What a Minibinder Needs to Fit an Archaeal Pcc1-like Subunit

The surface covered by the starting binder consisted of an exposed strand edge and neighboring helices bearing tyrosines, leucines and alanines, bordered by charged residues. It belonged to the KEOPS complex Pcc1-like subunit of a Thermoprotei archaeon. All structures and effects on binding described here came from computation, not experiment.

Target sequence: MHKVELAIEIPERKLLKSLYQSLQAECKAPVDRSGRNIVTVRIVNKNLLISITSKNISNLRAVTNTYLYLIYAALSTLEAVNKY

Starting minibinder, 94 residues: HIRIRLRVDADGRVVEAEFLAGKPKRVVVEDDDADPAVFDPGRIRRDPRLRALFEEFAEKYADFFKRLLEGDEEDDEELAEGMRELRRKFAALQ

Predicted structure:
Amino acid sequence: MHKVELAIEIPERKLLKSLYQSLQAECKAPVDRSGRNIVTVRIVNKNLLISITSKNISNLRAVTNTYLYLIYAALSTLEAVNKY
Amino acid sequence: HIRIRLRVDADGRVVEAEFLAGKPKRVVVEDDDADPAVFDPGRIRRDPRLRALFEEFAEKYADFFKRLLEGDEEDDEELAEGMRELRRKFAALQ
Repeated sequence: MHKVELAIEIPERKLLKSLYQSLQAECKAPVDRSGRNIVTVRIVNKNLLISITSKNISNLRAVTNTYLYLIYAALSTLEAVNKY
Repeated sequence: HIRIRLRVDADGRVVEAEFLAGKPKRVVVEDDDADPAVFDPGRIRRDPRLRALFEEFAEKYADFFKRLLEGDEEDDEELAEGMRELRRKFAALQ
């Protein structure tokens, strides 16, 4: 079993909650094909914690990549909007 | 400002990256090999298909994030739907 733990510090409480709820719905989605991957999302203080477990390192990399790009999309959109 | 810390436990490997105000860093997830980065924000800029996809997301959800910053309660299903669509389109480009 291979594991990645992501800890993303998000000081803006509303963004933290919105990302948590969005990603929580995602980790319950059918992308998890027959339990090949176990993804959990939690909040601790100002951190969004994502735990990813897989039997296959290539699959672990792919899932990690996906979640990082999703978070990046949200954060970069927020940054662009916040400038105004 | 927003910070991201990554911890990797693939047989004892740890990866840490910070998103400071500005440009995010590369992220690597490996099991002893010199594999390509698992996260590289420069890839989005260099690949026209990825750039268009992320620009589409930003345009579609800009108003959502503006309302979020102004303190309005928002429908959390709206962002979740956006995340599902982005993931599907991103996976299709693999």

The binder's first strand paired with the target's edge from Lys3 to Glu9. A binder loop and the first two helices covered target Leu68, Tyr69, Tyr72 and nearby residues, while the third helix lay across target Ser22, Glu26 and Leu70. Each variant added mutations to the best design so far and was compared with it.

1. R3I and V29A were predicted to impair binding. In the binder's first strand, Arg3 had made a backbone hydrogen bond to target Glu9, whereas Ile3 only grazed target Glu5. The shorter Ala29 gave up a loop's light contact with target Arg61 and Thr64. The binder shifted and its strand paired differently, so the cost may have been more than local. The starting design was kept.

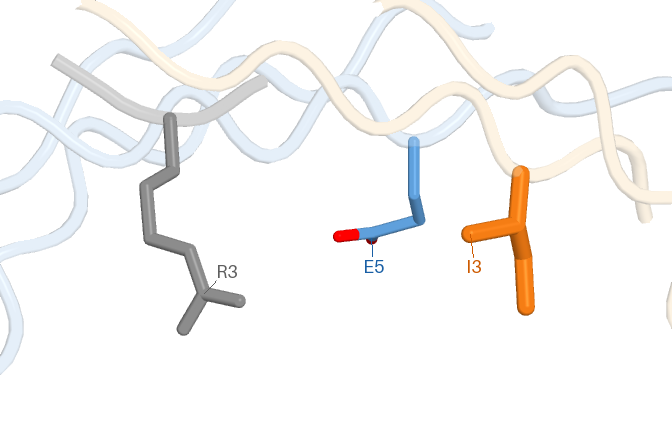
R3I near target Glu5, with the old side chain gray, the new one orange and target residues blue. Only one of the repeated predictions is pictured each time, with dashes for its possible hydrogen bonds; the discussion ignores those that don't recur across predictions.

2. V29Y with F90M gave a predicted gain. Tyr29 packed against target Arg61, which valine had only brushed, and an aromatic ring plausibly suits arginine's long, flat-ended side chain. In the third helix, Met90 retained phenylalanine's contact with target Tyr69 but not with Asn65. Both mutations were carried forward, their separate contributions unknown.

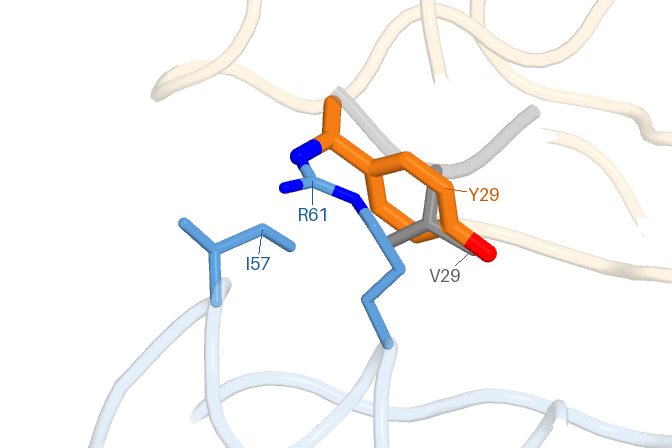
V29Y beside target Ile57 and Arg61.

3. A predicted loss followed G12A, I44Y and R84K. First-helix Ile44 had touched target Tyr69 and Tyr72, but Tyr44 reached only Tyr72, perhaps because a ring fitted there less well than a branched chain. Loop residue Ala12 gained a faint contact with target Arg61, and third-helix Lys84 packed on target Glu26 where arginine had skimmed it. None was retained.

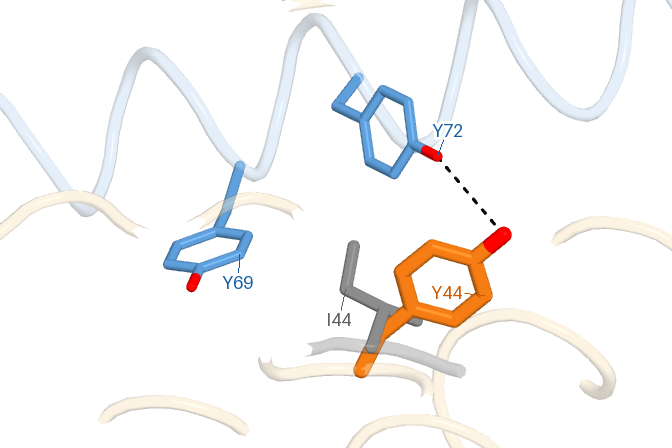
I44Y with target Tyr69 and Tyr72.

4. F65Q, K66G and L69S produced a large predicted loss. In the second helix, Phe65 had covered target Ala74, Thr77 and Leu78, Lys66 had met Val81, and Leu69 had met Leu78 and Asn82. The variant could not be placed reliably, leaving its contacts unknown. Polar replacements probably suited this largely nonpolar patch poorly, and glycine can weaken a helix. All were discarded.

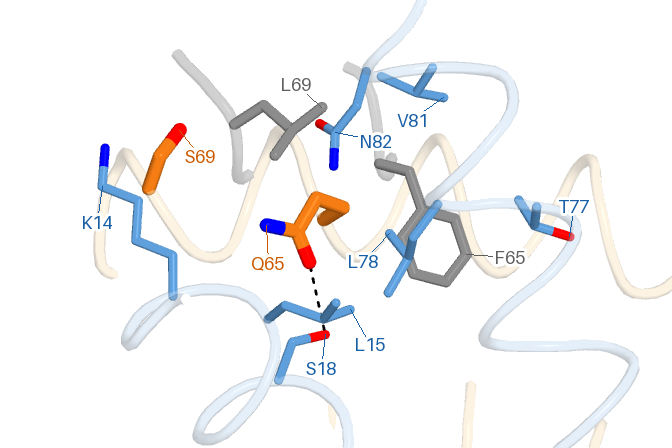
F65Q and L69S among target residues including Leu15, Thr77, Leu78 and Asn82.

5. K66I and R84N left predicted binding essentially unchanged. Ile66 packed on target Val81 as lysine had, suggesting that this contact needed hydrocarbon rather than charge. Asn84 formed hydrogen bonds with target Glu26, which arginine had scarcely reached, but these brought no net benefit. The best design so far remained variant 2.

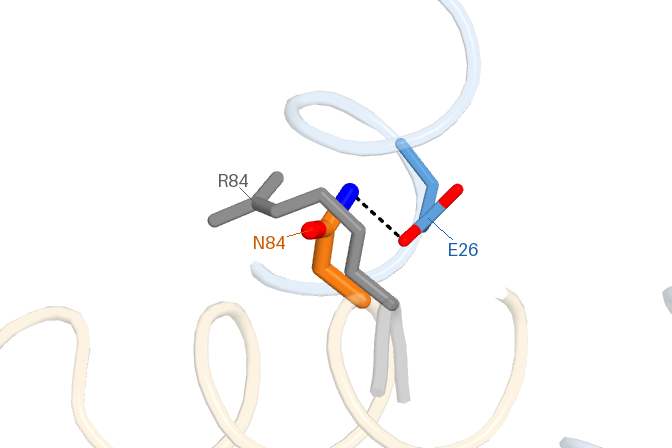
R84N next to target Glu26.

6. I2V, R45Y and A80L were predicted to impair binding. Near the binder's N-terminus Val2 packed on target Leu75, and first-helix Tyr45 hydrogen-bonded to target Tyr72, both from previously unengaged positions. Leu80 met target Ala25 and Glu26 instead of Ser22. Its bulk may have disturbed the third helix, since binder Asp76 and Met83 lost contacts with target Gln21 and Leu23. The set was dropped.

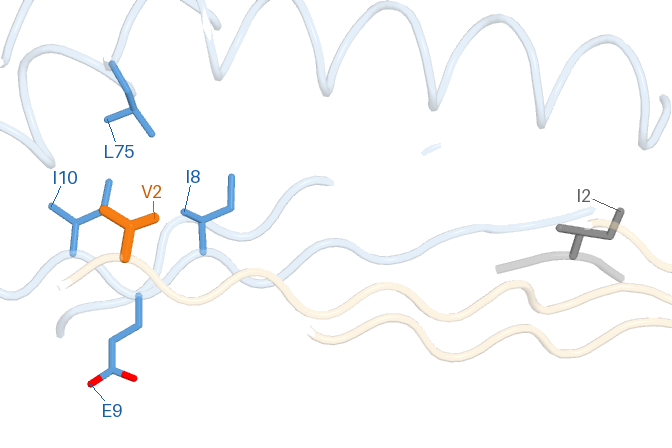
I2V near target Ile8, Glu9, Ile10 and Leu75.

7. Y29W, L68Y and L79N brought a large predicted loss. Trp29 extended tyrosine's contact with target Arg61 to Val4 and Thr64. Second-helix Tyr68 traded target Lys14 and Leu15 for Lys17 and Gln21, while third-helix Asn79 lost leucine's hold on target Ser22. The binder shifted, and its Phe65 left target Ala74, so the larger rings may have gained contacts at the expense of the overall fit. None was kept.

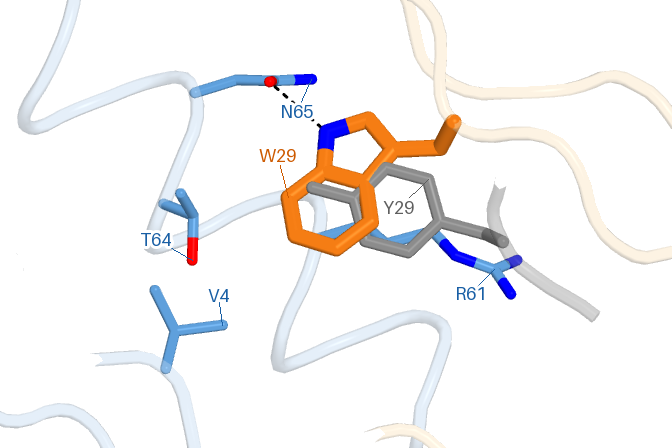
Y29W with target Val4, Arg61, Thr64 and Asn65.

8. D32E, A37P and D76L were predicted to improve binding. In the third helix, Asp76 had rested on target Gln21, whereas Leu76 packed on Ala25, a natural nonpolar partner. Loop position 32 had no stable contact either way, and Pro37 lost alanine's contact with target Arg61. The binder also moved, bringing its Leu69 against target Lys14, so the gain could not be assigned to one mutation. This became the best design so far.

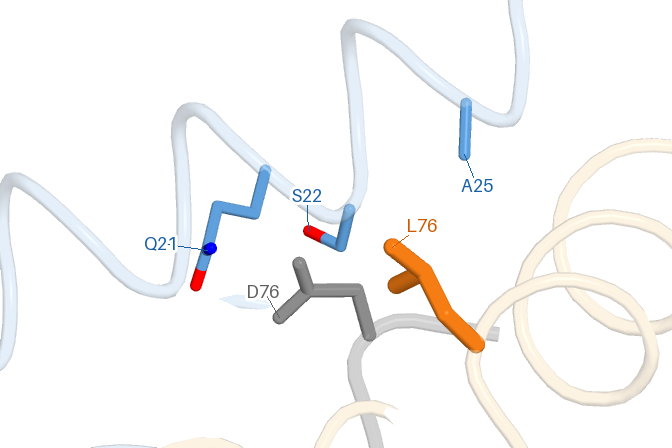
D76L beside target Gln21, Ser22 and Ala25.

9. A large predicted loss came with F39H, E73K and L76A. Loop residue Phe39 had packed on target Leu68, Tyr69 and Tyr72, another loop's Glu73 had hydrogen-bonded to target Gln21, and Leu76 had covered target Ala25. The binder settled in a different position, with no replacement making lasting contact. Histidine's polarity, the reversed charge and alanine's small size could each have contributed. Variant 8 stood.

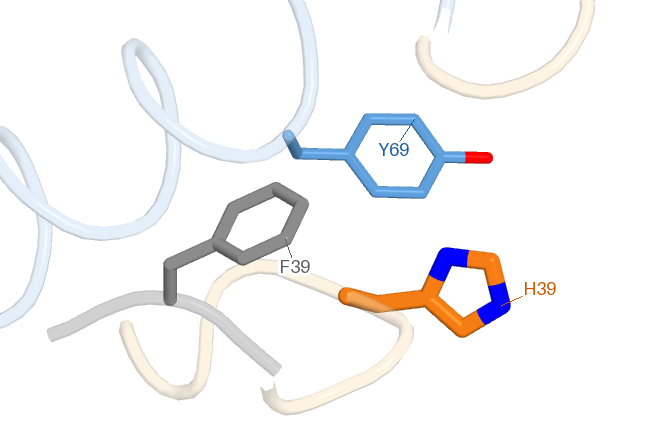
F39H near target Tyr69.

10. V38P, F39Y and K66A also led to a large predicted loss. Loop residue Val38 had lightly touched target Asn65 and Tyr69, beside the aromatic contacts of Phe39. Lys66 had packed on target Val81 and hydrogen-bonded to the Tyr84 backbone. No dependable binding arrangement emerged. A second consecutive proline may have distorted the loop, or alanine may have been too short to reach Val81. The mutations were set aside.

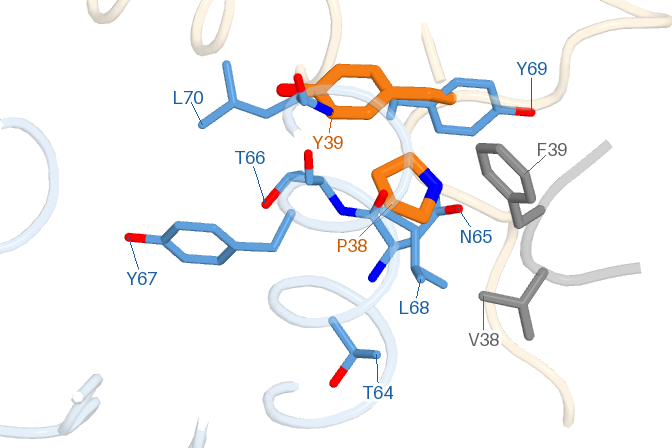
F39Y and V38P overlaid on the earlier design's pose, beside target Thr64 through Leu70.

11. R13V, E32A and F54M were predicted to impair binding greatly. Loop residue Val13 lost arginine's packing on target Ile57, and position 32 still had no partner. Second-helix Met54 kept phenylalanine's contacts with target Tyr69 and Ala73 and added Tyr72. However, the binder shifted, its Phe39 leaving target Tyr72 and its Phe57 leaving Ala73. The rigid ring may have supported those neighbors. Nothing was carried forward.

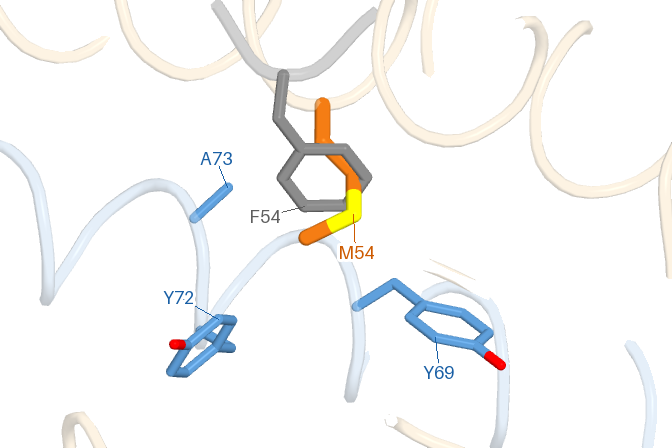
F54M against target Tyr69, Tyr72 and Ala73.

12. I4V, L86F and A91Y yielded a predicted gain. In the third helix, Phe86 packed on target Tyr69, Leu70 and Ala73, where leucine had only skimmed the last two. Tyr91 turned alanine's slight contact with target Thr66 into packing on Ala62 and Thr66, plus a hydrogen bond to Asn59. Both rings probably filled spare room. Strand residue Val4 met target Leu6 instead of Leu68. All three were adopted, with the credit unresolved.

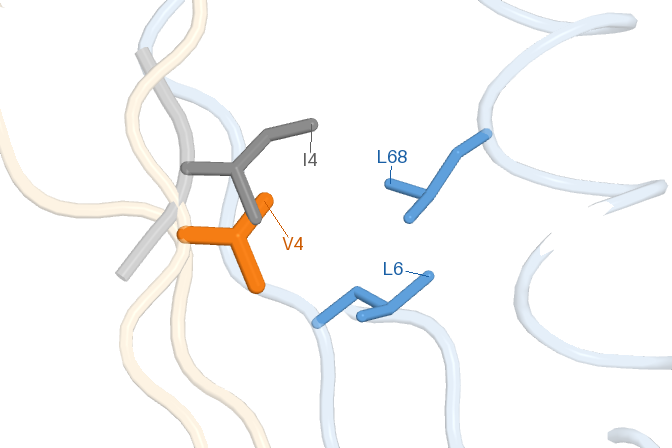
I4V with target Leu6 and Leu68.

13. F39Y, L50M and D63P made little predicted difference. Tyr39 kept target Leu68 and Tyr69 but lost Tyr72. In the second helix, Met50 gained contact with target Tyr69, while position 63 remained unengaged. Tyrosine at 39 could thus be tolerated, suggesting that it was not the sole cause of variant 10's loss. Variant 12 remained the best design so far.

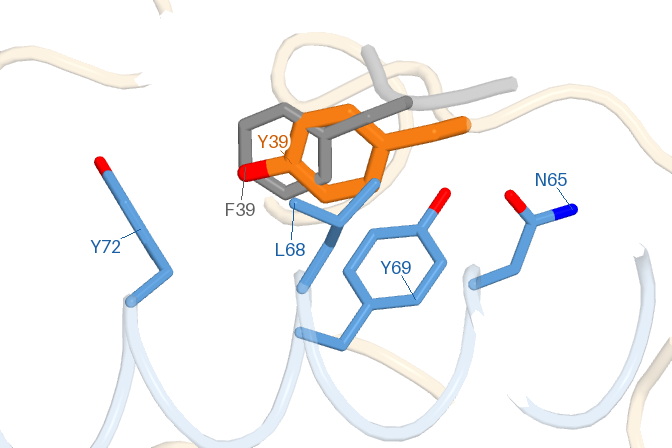
F39Y beside target Asn65, Leu68, Tyr69 and Tyr72.

14. L6A and D11L were predicted to leave binding about the same. Neither original residue had a consistent target contact, which probably explains the tolerance. Strand residue Ala6 merely brushed target Glu5, Leu6 and Ala7, and loop residue Leu11 found no partner. Neither was kept.

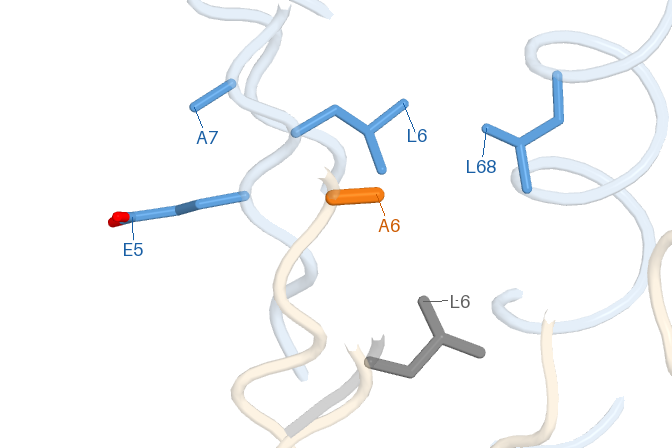
L6A near target Glu5, Leu6, Ala7 and Leu68.

15. V14T, P41D and K66L caused a large predicted loss. First-helix Pro41 had packed on target Tyr72, Lys66 on Val81, and loop residue Val14 lightly on Ile57 and Arg61. The binder shifted and all these contacts vanished. Since isoleucine had been tolerated at 66, exchanging proline's nonpolar ring for a charge beside Tyr72 seemed the likelier cause, though it was not tested alone. Variant 12 stood.

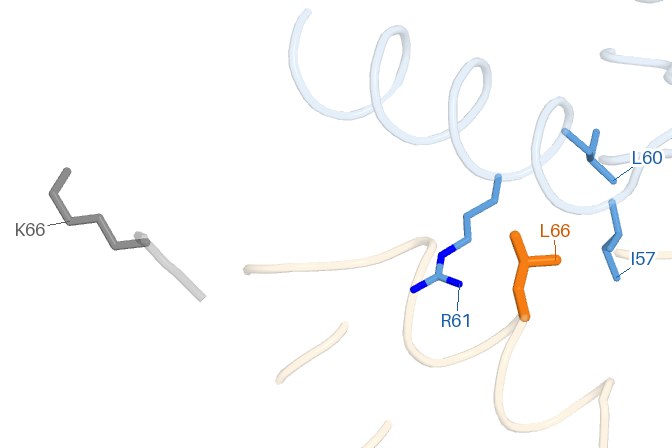
K66L with target Ile57, Leu60 and Arg61.

16. R13F, F65R and R87W were predicted to impair binding severely. Third-helix Trp87 preserved arginine's packing on target Thr66, Tyr67 and Leu70, but lost its salt bridge to Glu26 and hydrogen bond to Thr66. Arg65 lost phenylalanine's contacts with target Ala74 and Thr77, instead placing a charged side chain against Leu15 and Leu78, probably a poor match. Phe13 left target Ile57, and the binder shifted. These mutations were discarded.

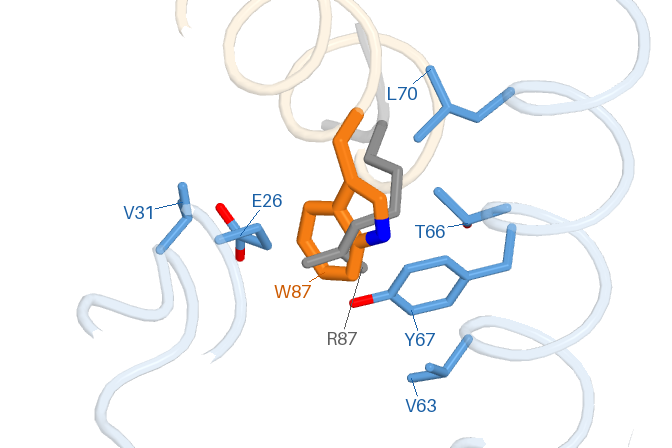
R87W among target Glu26, Val31, Val63, Thr66, Tyr67 and Leu70.

Variant 12 was the best overall, combining I4V, V29Y, D32E, A37P, D76L, L86F, F90M and A91Y. Its interface was modelled with confidence, and it showed a large predicted gain over the start.

Final sequence: HIRVRLRVDADGRVVEAEFLAGKPKRVVYEDEDADPPVFDPGRIRRDPRLRALFEEFAEKYADFFKRLLEGDEEDLEELAEGMREFRRKMYALQ

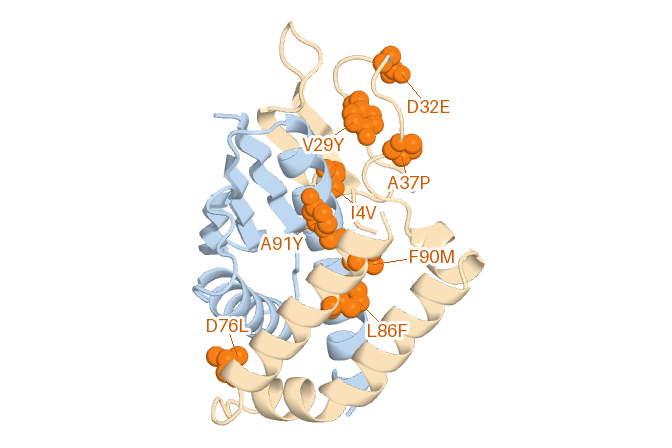
The final complex, with the target pale blue, the binder pale orange and side chains differing from the start as orange spheres.

The predictions favored broad nonpolar coverage of the target's helices, although mutations were always tested in groups. Binder Phe39, Pro41, Ile44, Phe54, Phe57, Phe86 and Met90 covered the patch around target Tyr69, Tyr72 and Ala73. Binder Phe65 and Leu69 enclosed target Leu78, Leu76 met target Ala25, and position 66 accepted lysine or isoleucine against target Val81. At the polar border, the favored design used Arg87 to pair with target Glu26, Glu73 to bond with target Gln21, Tyr91 to reach target Asn59, and Arg13's long chain to lie on target Ile57. Strand pairing alone did not mark a better design, as several predicted losses gained backbone hydrogen bonds. The predictions argued against polar replacements at binder positions 39, 41, 65 and 69 that remove a large nonpolar surface or introduce charge, and against added bulk that gains local contacts while displacing the surrounding packing.